Client: My target is a DUF4258 domain-containing protein from the FCB group: MQNRLKLRRHAHERRFKRDIRRDEIREVLENGEVIEERPEATPFPKYTMLGWTRYGSRPLHVVAADDEEKDVTYVLTVYEPDPDLWTDDFREKRD

My starting nanobody is: QVQLQESGGGLVQAGGSLRLSCAASAATLRYYDVGWYRQAPGKERAAAAAADRYGNTEAADSVKGRFTISRDNAKNTVYLQMNSLKPEDTAVYYCAAKFSILLGRDYWGQGTQVTVSS

Structure prediction before any mutation:
């Protein structure tokens, strides 16, 4: 299961610095909600998932893209959204 | 987590109308394909009507011309307008939201009962 999830270099750097576990990223992808999509992105459509970890106390955004042919999900970046930049529910950027 | 809650079901006479609502909590439905499914006693759950996130709609042959699905993304709500109801429309109606990704899941409501009496 975890070998179908590949973190790109930027996501590796972000998760290490922010203490974000690989299983938390998978949880967000499996049980979160989509808050942004870029269907025109190449080589694969991109999407951003919002989920909550640590018993609901920690929001995460996971930016990912799927290679359906290889059955692989690439994690492009991951972060805990900044409440100064995102609405209180973390679904939209503030103006 | 996306949670869906149906409402608007009930008892109605044949020939009557009902409007079902499906409210999404903790979700932005505009990215989801949505649909209404129904399950009559002793039968498998079957699609009744669907709307993709681009505005295209479909309905099962058995309900075409009578059922209309619509969505209001600003209210995070999906509707099913049911007209000219027949006893064979009696079923539990479920709302669903789907976003096709490799690791994701489909979301389903708990269902609302529609009973059409003759």
């Amino acid at each position: 299961m975890q070998n179908r999830l590949k973190l790109r270099r930027h996501a590796h750097e972000r998760r290490f610095k922010r203490d974000i576990r690989r299983d938390e990223i998978r949880e967000v992808l499996e049980n979160g909600e989509v808050i942004e999509e870029r269907p025109e992105a190449t080589p694969f459509p991109k999407y951003t998932m919002l989920g909550w970890t640590r018993y609901g106390s920690r929001p995460l955004h996971v930016v990912a893209a799927d290679d359906e042919e290889k059955d692989v999900t690439y994690v492009l970046t991951v972060y805990e959204p900044d409440p100064d930049l995102w609405t209180d529910d973390f679904r939209e950027k503030r103006d | 987590q996306v949670q869906l809650q149906e409402s608007g079901g009930g008892l109605v006479q044949a020939g009557g109308s009902l409007r079902l609502s499906c409210a999404a909590s903790a979700a932005t439905l505009r990215y989801y394909d949505v649909g209404w499914y129904r399950q009559a006693p002793g039968k498998e759950r079957a699609a009744a009507a669907a709307a993709d996130r681009y505005g295209n709609t479909e309905a099962a042959d058995s309900v075409k011309g009578r059922f209309t699905i619509s969505r209001d993304n600003a209210k995070n709500t999906v509707y099913l307008q049911m007209n000219s109801l027949k006893p064979e429309d009696t079923a539990v109606y479920y709302c669903a939201a789907k976003f096709s990704i490799l690791l994701g899941r489909d979301y389903w409501g708990q269902g609302t009962q529609v009973t059409v009496s003759s």

How does it sit?

Consultant: All structures and binding outcomes here are computed predictions, not measurements. Numbering runs sequentially along each chain. The binder's Tyr31 and Tyr32 in CDR1, Arg53 in CDR2 and Phe99 in CDR3 meet a target strand spanning Val34 to Glu37. Further along CDR3, Leu102 lies against the target's Asp66, and Leu103 against its Leu29 and Thr73.

Client: Any predicted binding penalty from changing the binder's leucine 103 to phenylalanine and tyrosine 107 to leucine? Tyr107, also in CDR3, hydrogen-bonds to the target backbone at Asn31 and Gly32.

Consultant: Yes, a large predicted penalty. No reliable binding arrangement emerges. The ring may crowd the leucine's site, or the tyrosine's bonds may be missed.

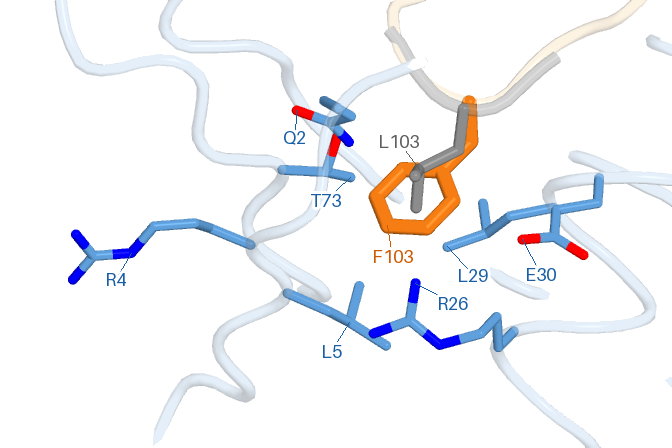
Leucine 103 to phenylalanine near target Leu29 and Thr73, with the old side chain gray, the new one orange and target residues blue. Here and below, any dashes link polar atoms that lie close in one sampled model; some don't hold up in repeat predictions, and the text doesn't count them.

Client: Which way is affinity expected to shift with phenylalanine 99 to tyrosine and aspartate 106 to isoleucine? Phe99 touches target Val34, Glu37 and Tyr47; Asp106 has no steady partner.

Consultant: Upward; predicted affinity rises, and this becomes the current lead. Tyr99 keeps those contacts, reaches target Met49 and hydrogen-bonds to Glu37. Ile106 makes no lasting contact, so the added hydroxyl is the likelier cause, though neither edit appears alone.

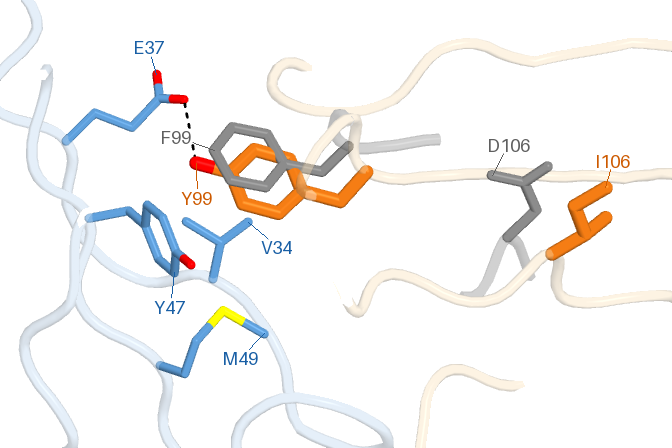
Phenylalanine 99 to tyrosine and aspartate 106 to isoleucine, with target Glu37 and Tyr47.

Client: Are leucine 102 to valine and tyrosine 107 to alanine likely to strengthen binding? Leu102 rests against target Asp66, Glu68 and Asp71, its backbone bonding to Asp66; Tyr107 bonds to the target backbone.

Consultant: No, they probably weaken it greatly. The binder's placement becomes uncertain, perhaps because both shorter side chains lose their reach.

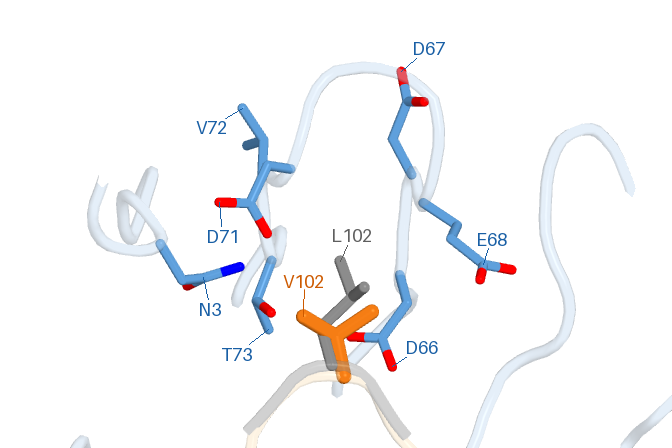
Leucine 102 to valine, with target Asp66, Glu68 and Asp71.

Client: Which is predicted to bind more tightly, the current lead or a variant with tyrosine 31 to alanine and leucine 103 to arginine? Tyr31 covers target Val34, Ile35 and Glu37; Leu103 touches Asn3 and Leu29.

Consultant: The current lead, by a wide predicted margin. The variant has no convincing fit. Removing a ring and putting charge beside a target leucine could both cost packing.

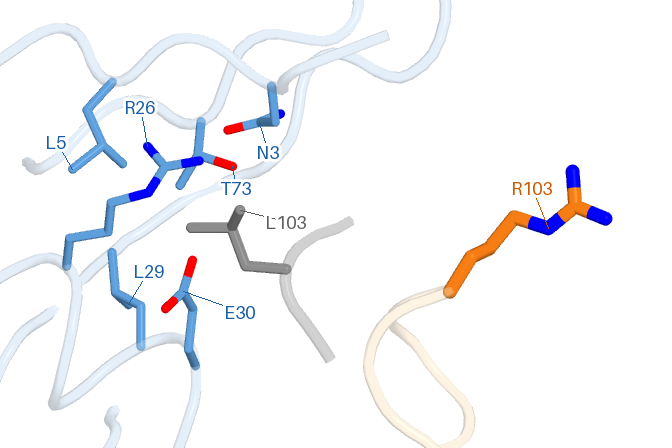
Leucine 103 to arginine, overlaid on the earlier design's pose, with target Asn3 and Leu29.

Client: Would you expect tyrosine 99 to tryptophan and arginine 105 to lysine to loosen the hold? These CDR3 residues hydrogen-bond to target Glu37 and Asn31, respectively.

Consultant: Yes, the predicted hold loosens sharply, leaving no dependable pose. Tryptophan is bulkier and lacks the hydroxyl, while lysine offers fewer bonding geometries; either might matter.

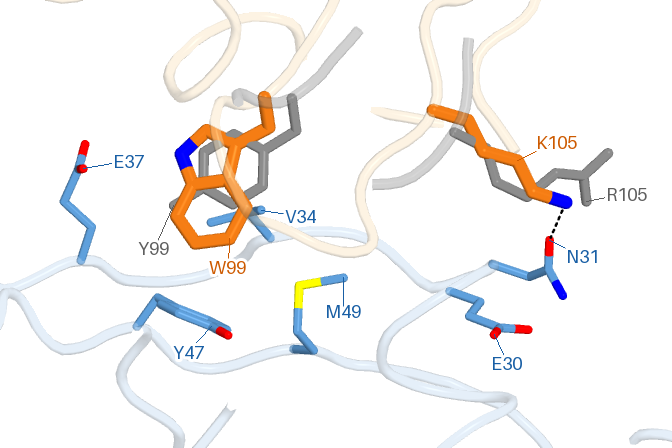
Tyrosine 99 to tryptophan and arginine 105 to lysine, with target Asn31 and Glu37.

Client: Your verdict on leucine 102 to glutamate and tyrosine 107 to arginine: help, hindrance or neither? The leucine meets target Asp66, Glu68 and Asp71; the tyrosine, the backbone of Glu30 and Asn31.

Consultant: A major predicted hindrance. The complex is unresolved, but repulsion between glutamate and three acidic neighbors is plausible.

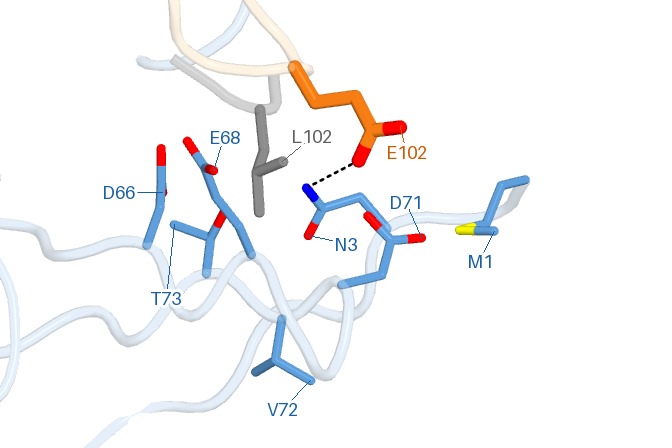
Leucine 102 to glutamate, with target Asp66, Glu68 and Asp71.

Client: Any penalty from tyrosine 32 to valine and arginine 53 to leucine? Tyr32 leans on target Val34, and Arg53 forms a salt bridge with Glu37.

Consultant: Yes, a heavy one is predicted, with no trustworthy placement. Leucine cannot pair with a charge, and valine probably covers less of the strand.

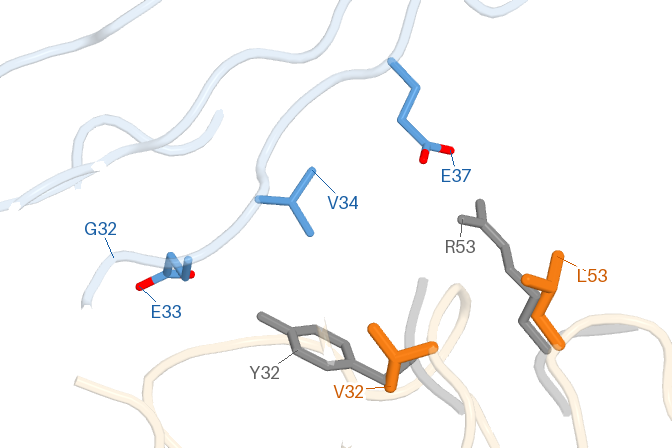
Arginine 53 to leucine and tyrosine 32 to valine, overlaid on the earlier pose, with target Val34 and Glu37.

Client: Predict the affinity shift from tyrosine 54 to arginine and isoleucine 101 to serine. Tyr54 in CDR2 lacks a steady contact; Ile101 in CDR3 touches target Tyr47 and Met49.

Consultant: Upward; affinity likely rises, making this the current lead. Ser101 keeps only Tyr47, and Arg54 finds no regular partner. In CDR1, Ala27 and Thr28 gain hydrogen bonds to target Glu33, and Thr28 another to Val34, while the binder's Tyr31 loses its bond to target Ile35. A smaller residue 101 may let the binder reseat, or arginine may suit the acidic surface.

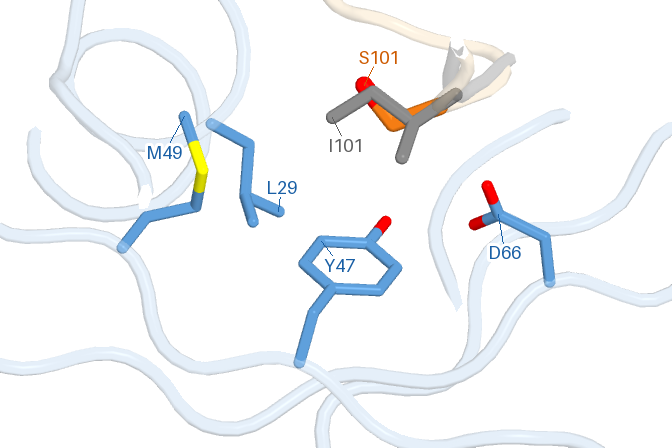
Isoleucine 101 to serine, with target Tyr47 and Met49.

Client: Are tyrosine 31 to glycine and leucine 103 to asparagine likely to strengthen binding? Tyr31 spans target Val34 to Glu37; Leu103 meets Leu29 and Thr73.

Consultant: No, predicted binding is far weaker. No clear pose remains, possibly because both edits remove nonpolar surface.

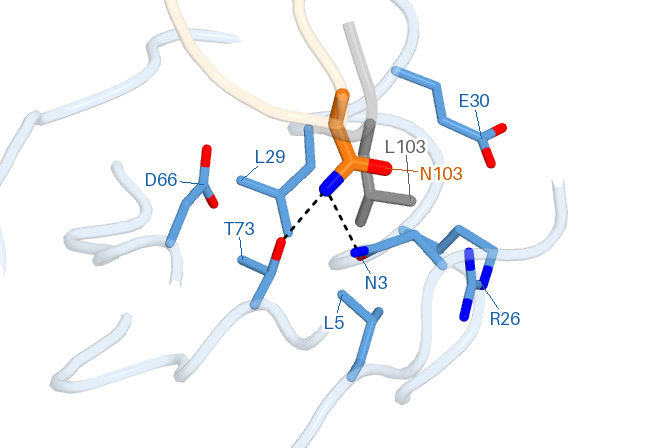
Leucine 103 to asparagine, with target Leu29 and Thr73.

Client: Compare tyrosine 31 to asparagine plus tyrosine 32 to arginine with the current lead: which is expected to bind more tightly? Both rings touch target Val34, and Tyr32 bonds to its backbone.

Consultant: The current lead is predicted to, by far. Asn31 of the binder only grazes the strand, Arg32 has no stable contact, and the Ala27 and Thr28 bonds vanish. The rings seem to seat the whole loop.

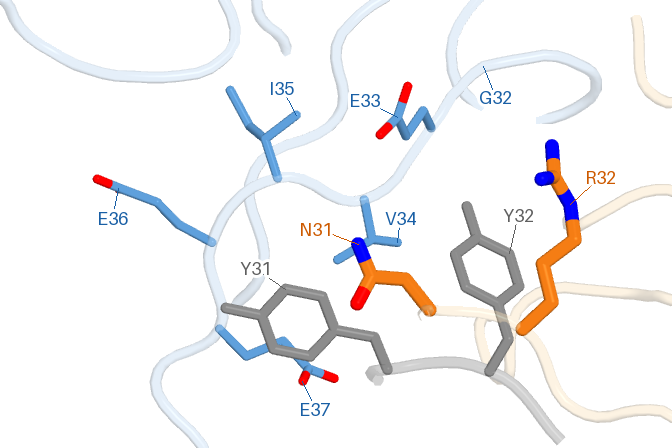
Tyrosine 31 to asparagine and tyrosine 32 to arginine, with target Glu33 and Val34.

Client: Would you expect leucine 103 to proline and tyrosine 107 to lysine to loosen the hold? Leu103 contacts target Leu29 and Thr73; Tyr107, Asn31 and Gly32.

Consultant: Yes, the modelled hold loosens greatly, and the orientation is uncertain. Proline restricts the backbone and may distort CDR3, though lysine could contribute.

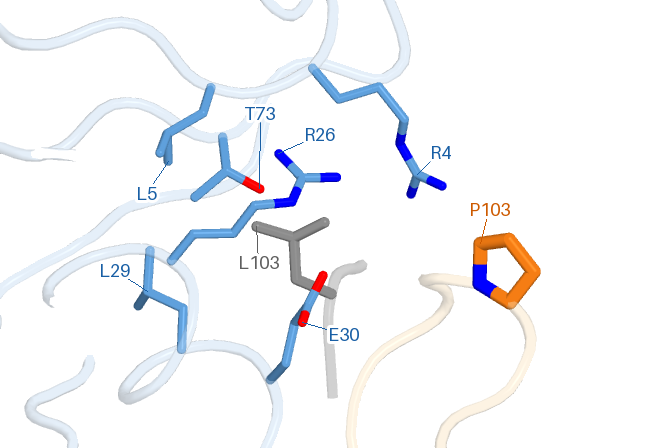
Leucine 103 to proline, overlaid on the earlier pose, with target Leu29 and Thr73.

Client: Help, hindrance or neither: tyrosine 31 to isoleucine and leucine 103 to tyrosine? The former covers target Val34 to Glu37, the latter Leu29 and Thr73.

Consultant: A large predicted hindrance. Tyr103 touches more of the target, hydrogen-bonding to Asn3 and Arg26, but Ile31 keeps only target Val34, and the binder's Ala27 and Thr28 bonds disappear. Extra contacts in one place apparently need not repay losses elsewhere.

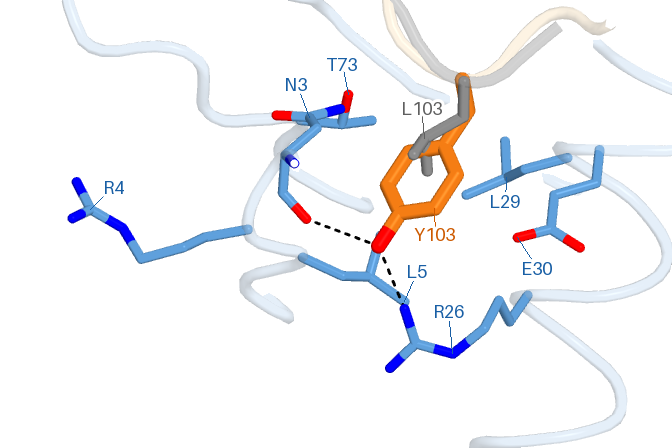
Leucine 103 to tyrosine, with target Asn3, Arg26 and Leu29.

Client: Any penalty from glycine 104 to serine and tyrosine 107 to methionine? Gly104 in CDR3 brushes target Leu29 and Glu30; Tyr107 bonds to the backbone of Asn31 and Gly32.

Consultant: None; it's a predicted bonus, and this becomes the current lead. Ser104 also brushes target Met49, while Met107 rests on Asn31 without those bonds. The contacts don't readily explain the gain, but the tyrosine's bonds look dispensable here.

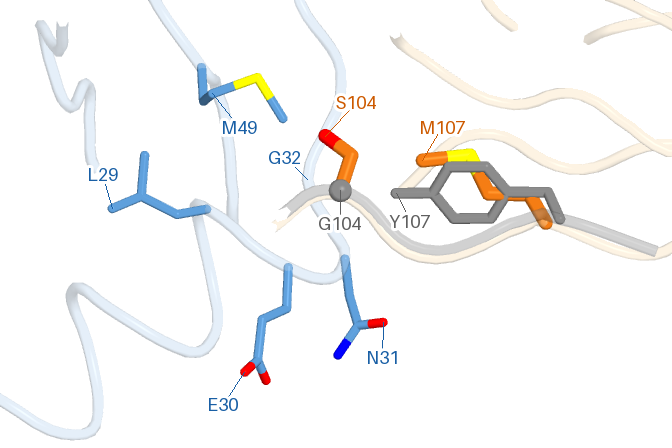
Tyrosine 107 to methionine and glycine 104 to serine, with target Asn31 and Met49.

Client: Which way does predicted affinity move with leucine 102 to phenylalanine and serine 104 to arginine? Leu102 lies against target Asp66, Glu68 and Asp71; Ser104 skims Leu29, Glu30 and Met49.

Consultant: Downward; it likely drops steeply. No credible complex forms, perhaps because the larger side chains lack room.

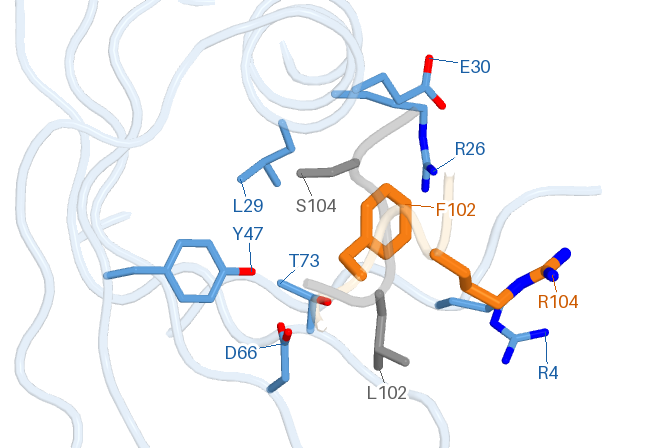
Leucine 102 to phenylalanine and serine 104 to arginine, with target Leu29 and Asp66.

Client: Are tyrosine 32 to serine and serine 104 to glycine expected to strengthen binding? Tyr32 touches and hydrogen-bonds to target Val34; Ser104 has only those light contacts.

Consultant: No, they probably weaken it greatly. Ser32 lets go, Gly104 no longer reaches target Met49, and the binder's Tyr99 loses target Glu37. Removing the ring may unsettle neighboring contacts.

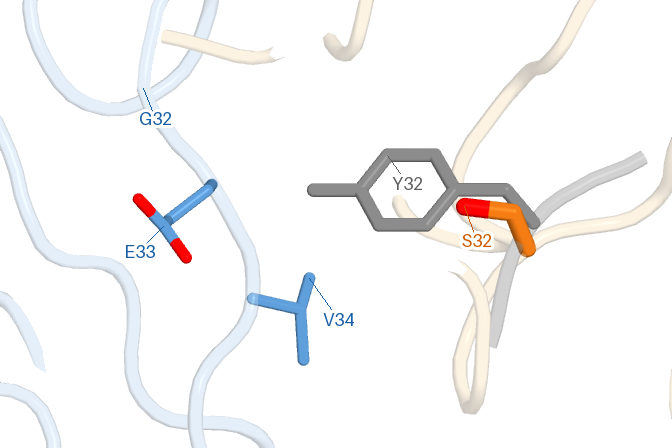
Tyrosine 32 to serine, with target Gly32, Glu33 and Val34.

Client: Which is predicted to bind more tightly, the current lead or serine 101 to glycine with serine 104 to leucine? Ser101 touches target Tyr47; Ser104 grazes Leu29, Glu30 and Met49.

Consultant: The current lead, by a large computed margin. Both replacements make only glancing contacts, and the binder's Arg105 loses its salt bridge to target Glu30. Added flexibility or bulk may shift CDR3.

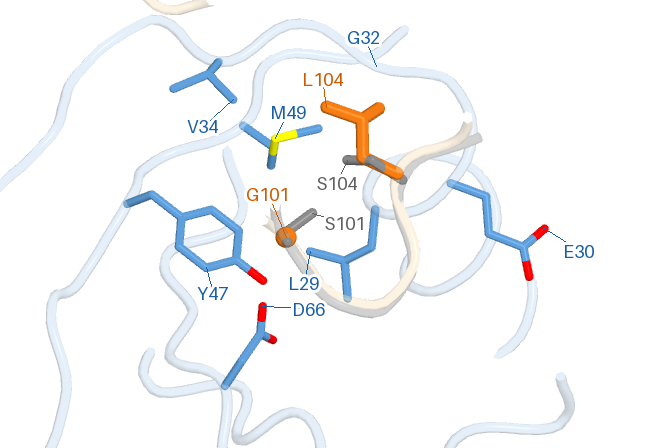
Serine 104 to leucine and serine 101 to glycine, with target Glu30 and Tyr47.

Client: Which design is best overall?

Consultant: The current lead, predicted to bind far better than the start. It carries Arg54, Tyr99, Ser101, Ser104, Ile106 and Met107: QVQLQESGGGLVQAGGSLRLSCAASAATLRYYDVGWYRQAPGKERAAAAAADRRGNTEAADSVKGRFTISRDNAKNTVYLQMNSLKPEDTAVYYCAAKYSSLLSRIMWGQGTQVTVSS

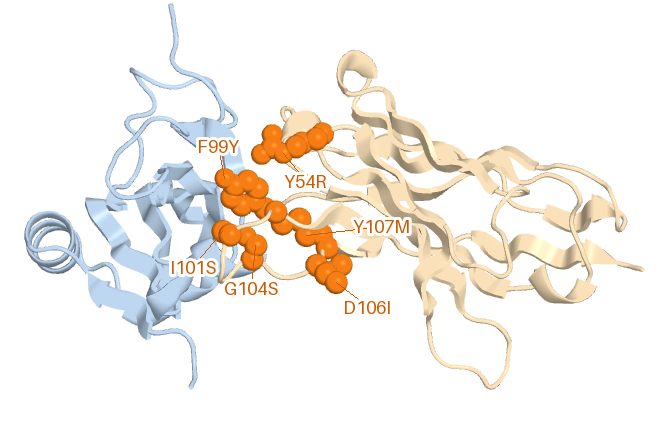
The final complex, with the target pale blue, the binder pale orange and side chains that differ from the start as orange spheres.

Client: What does this target want from a binder?

Consultant: The predictions favor tyrosines at binder positions 31, 32 and 99 along the target's Val34 to Glu37 strand, with arginines at 53 and 105 pairing with its Glu37 and Glu30. They favor leucines at 102 and 103 for packing and small serines at 101 and 104, and they accept methionine at 107. They disfavor stripping the CDR1 rings, charging or reshaping the leucines, and adding bulk at 104. Because every variant pairs two edits, each single-position preference remains an inference.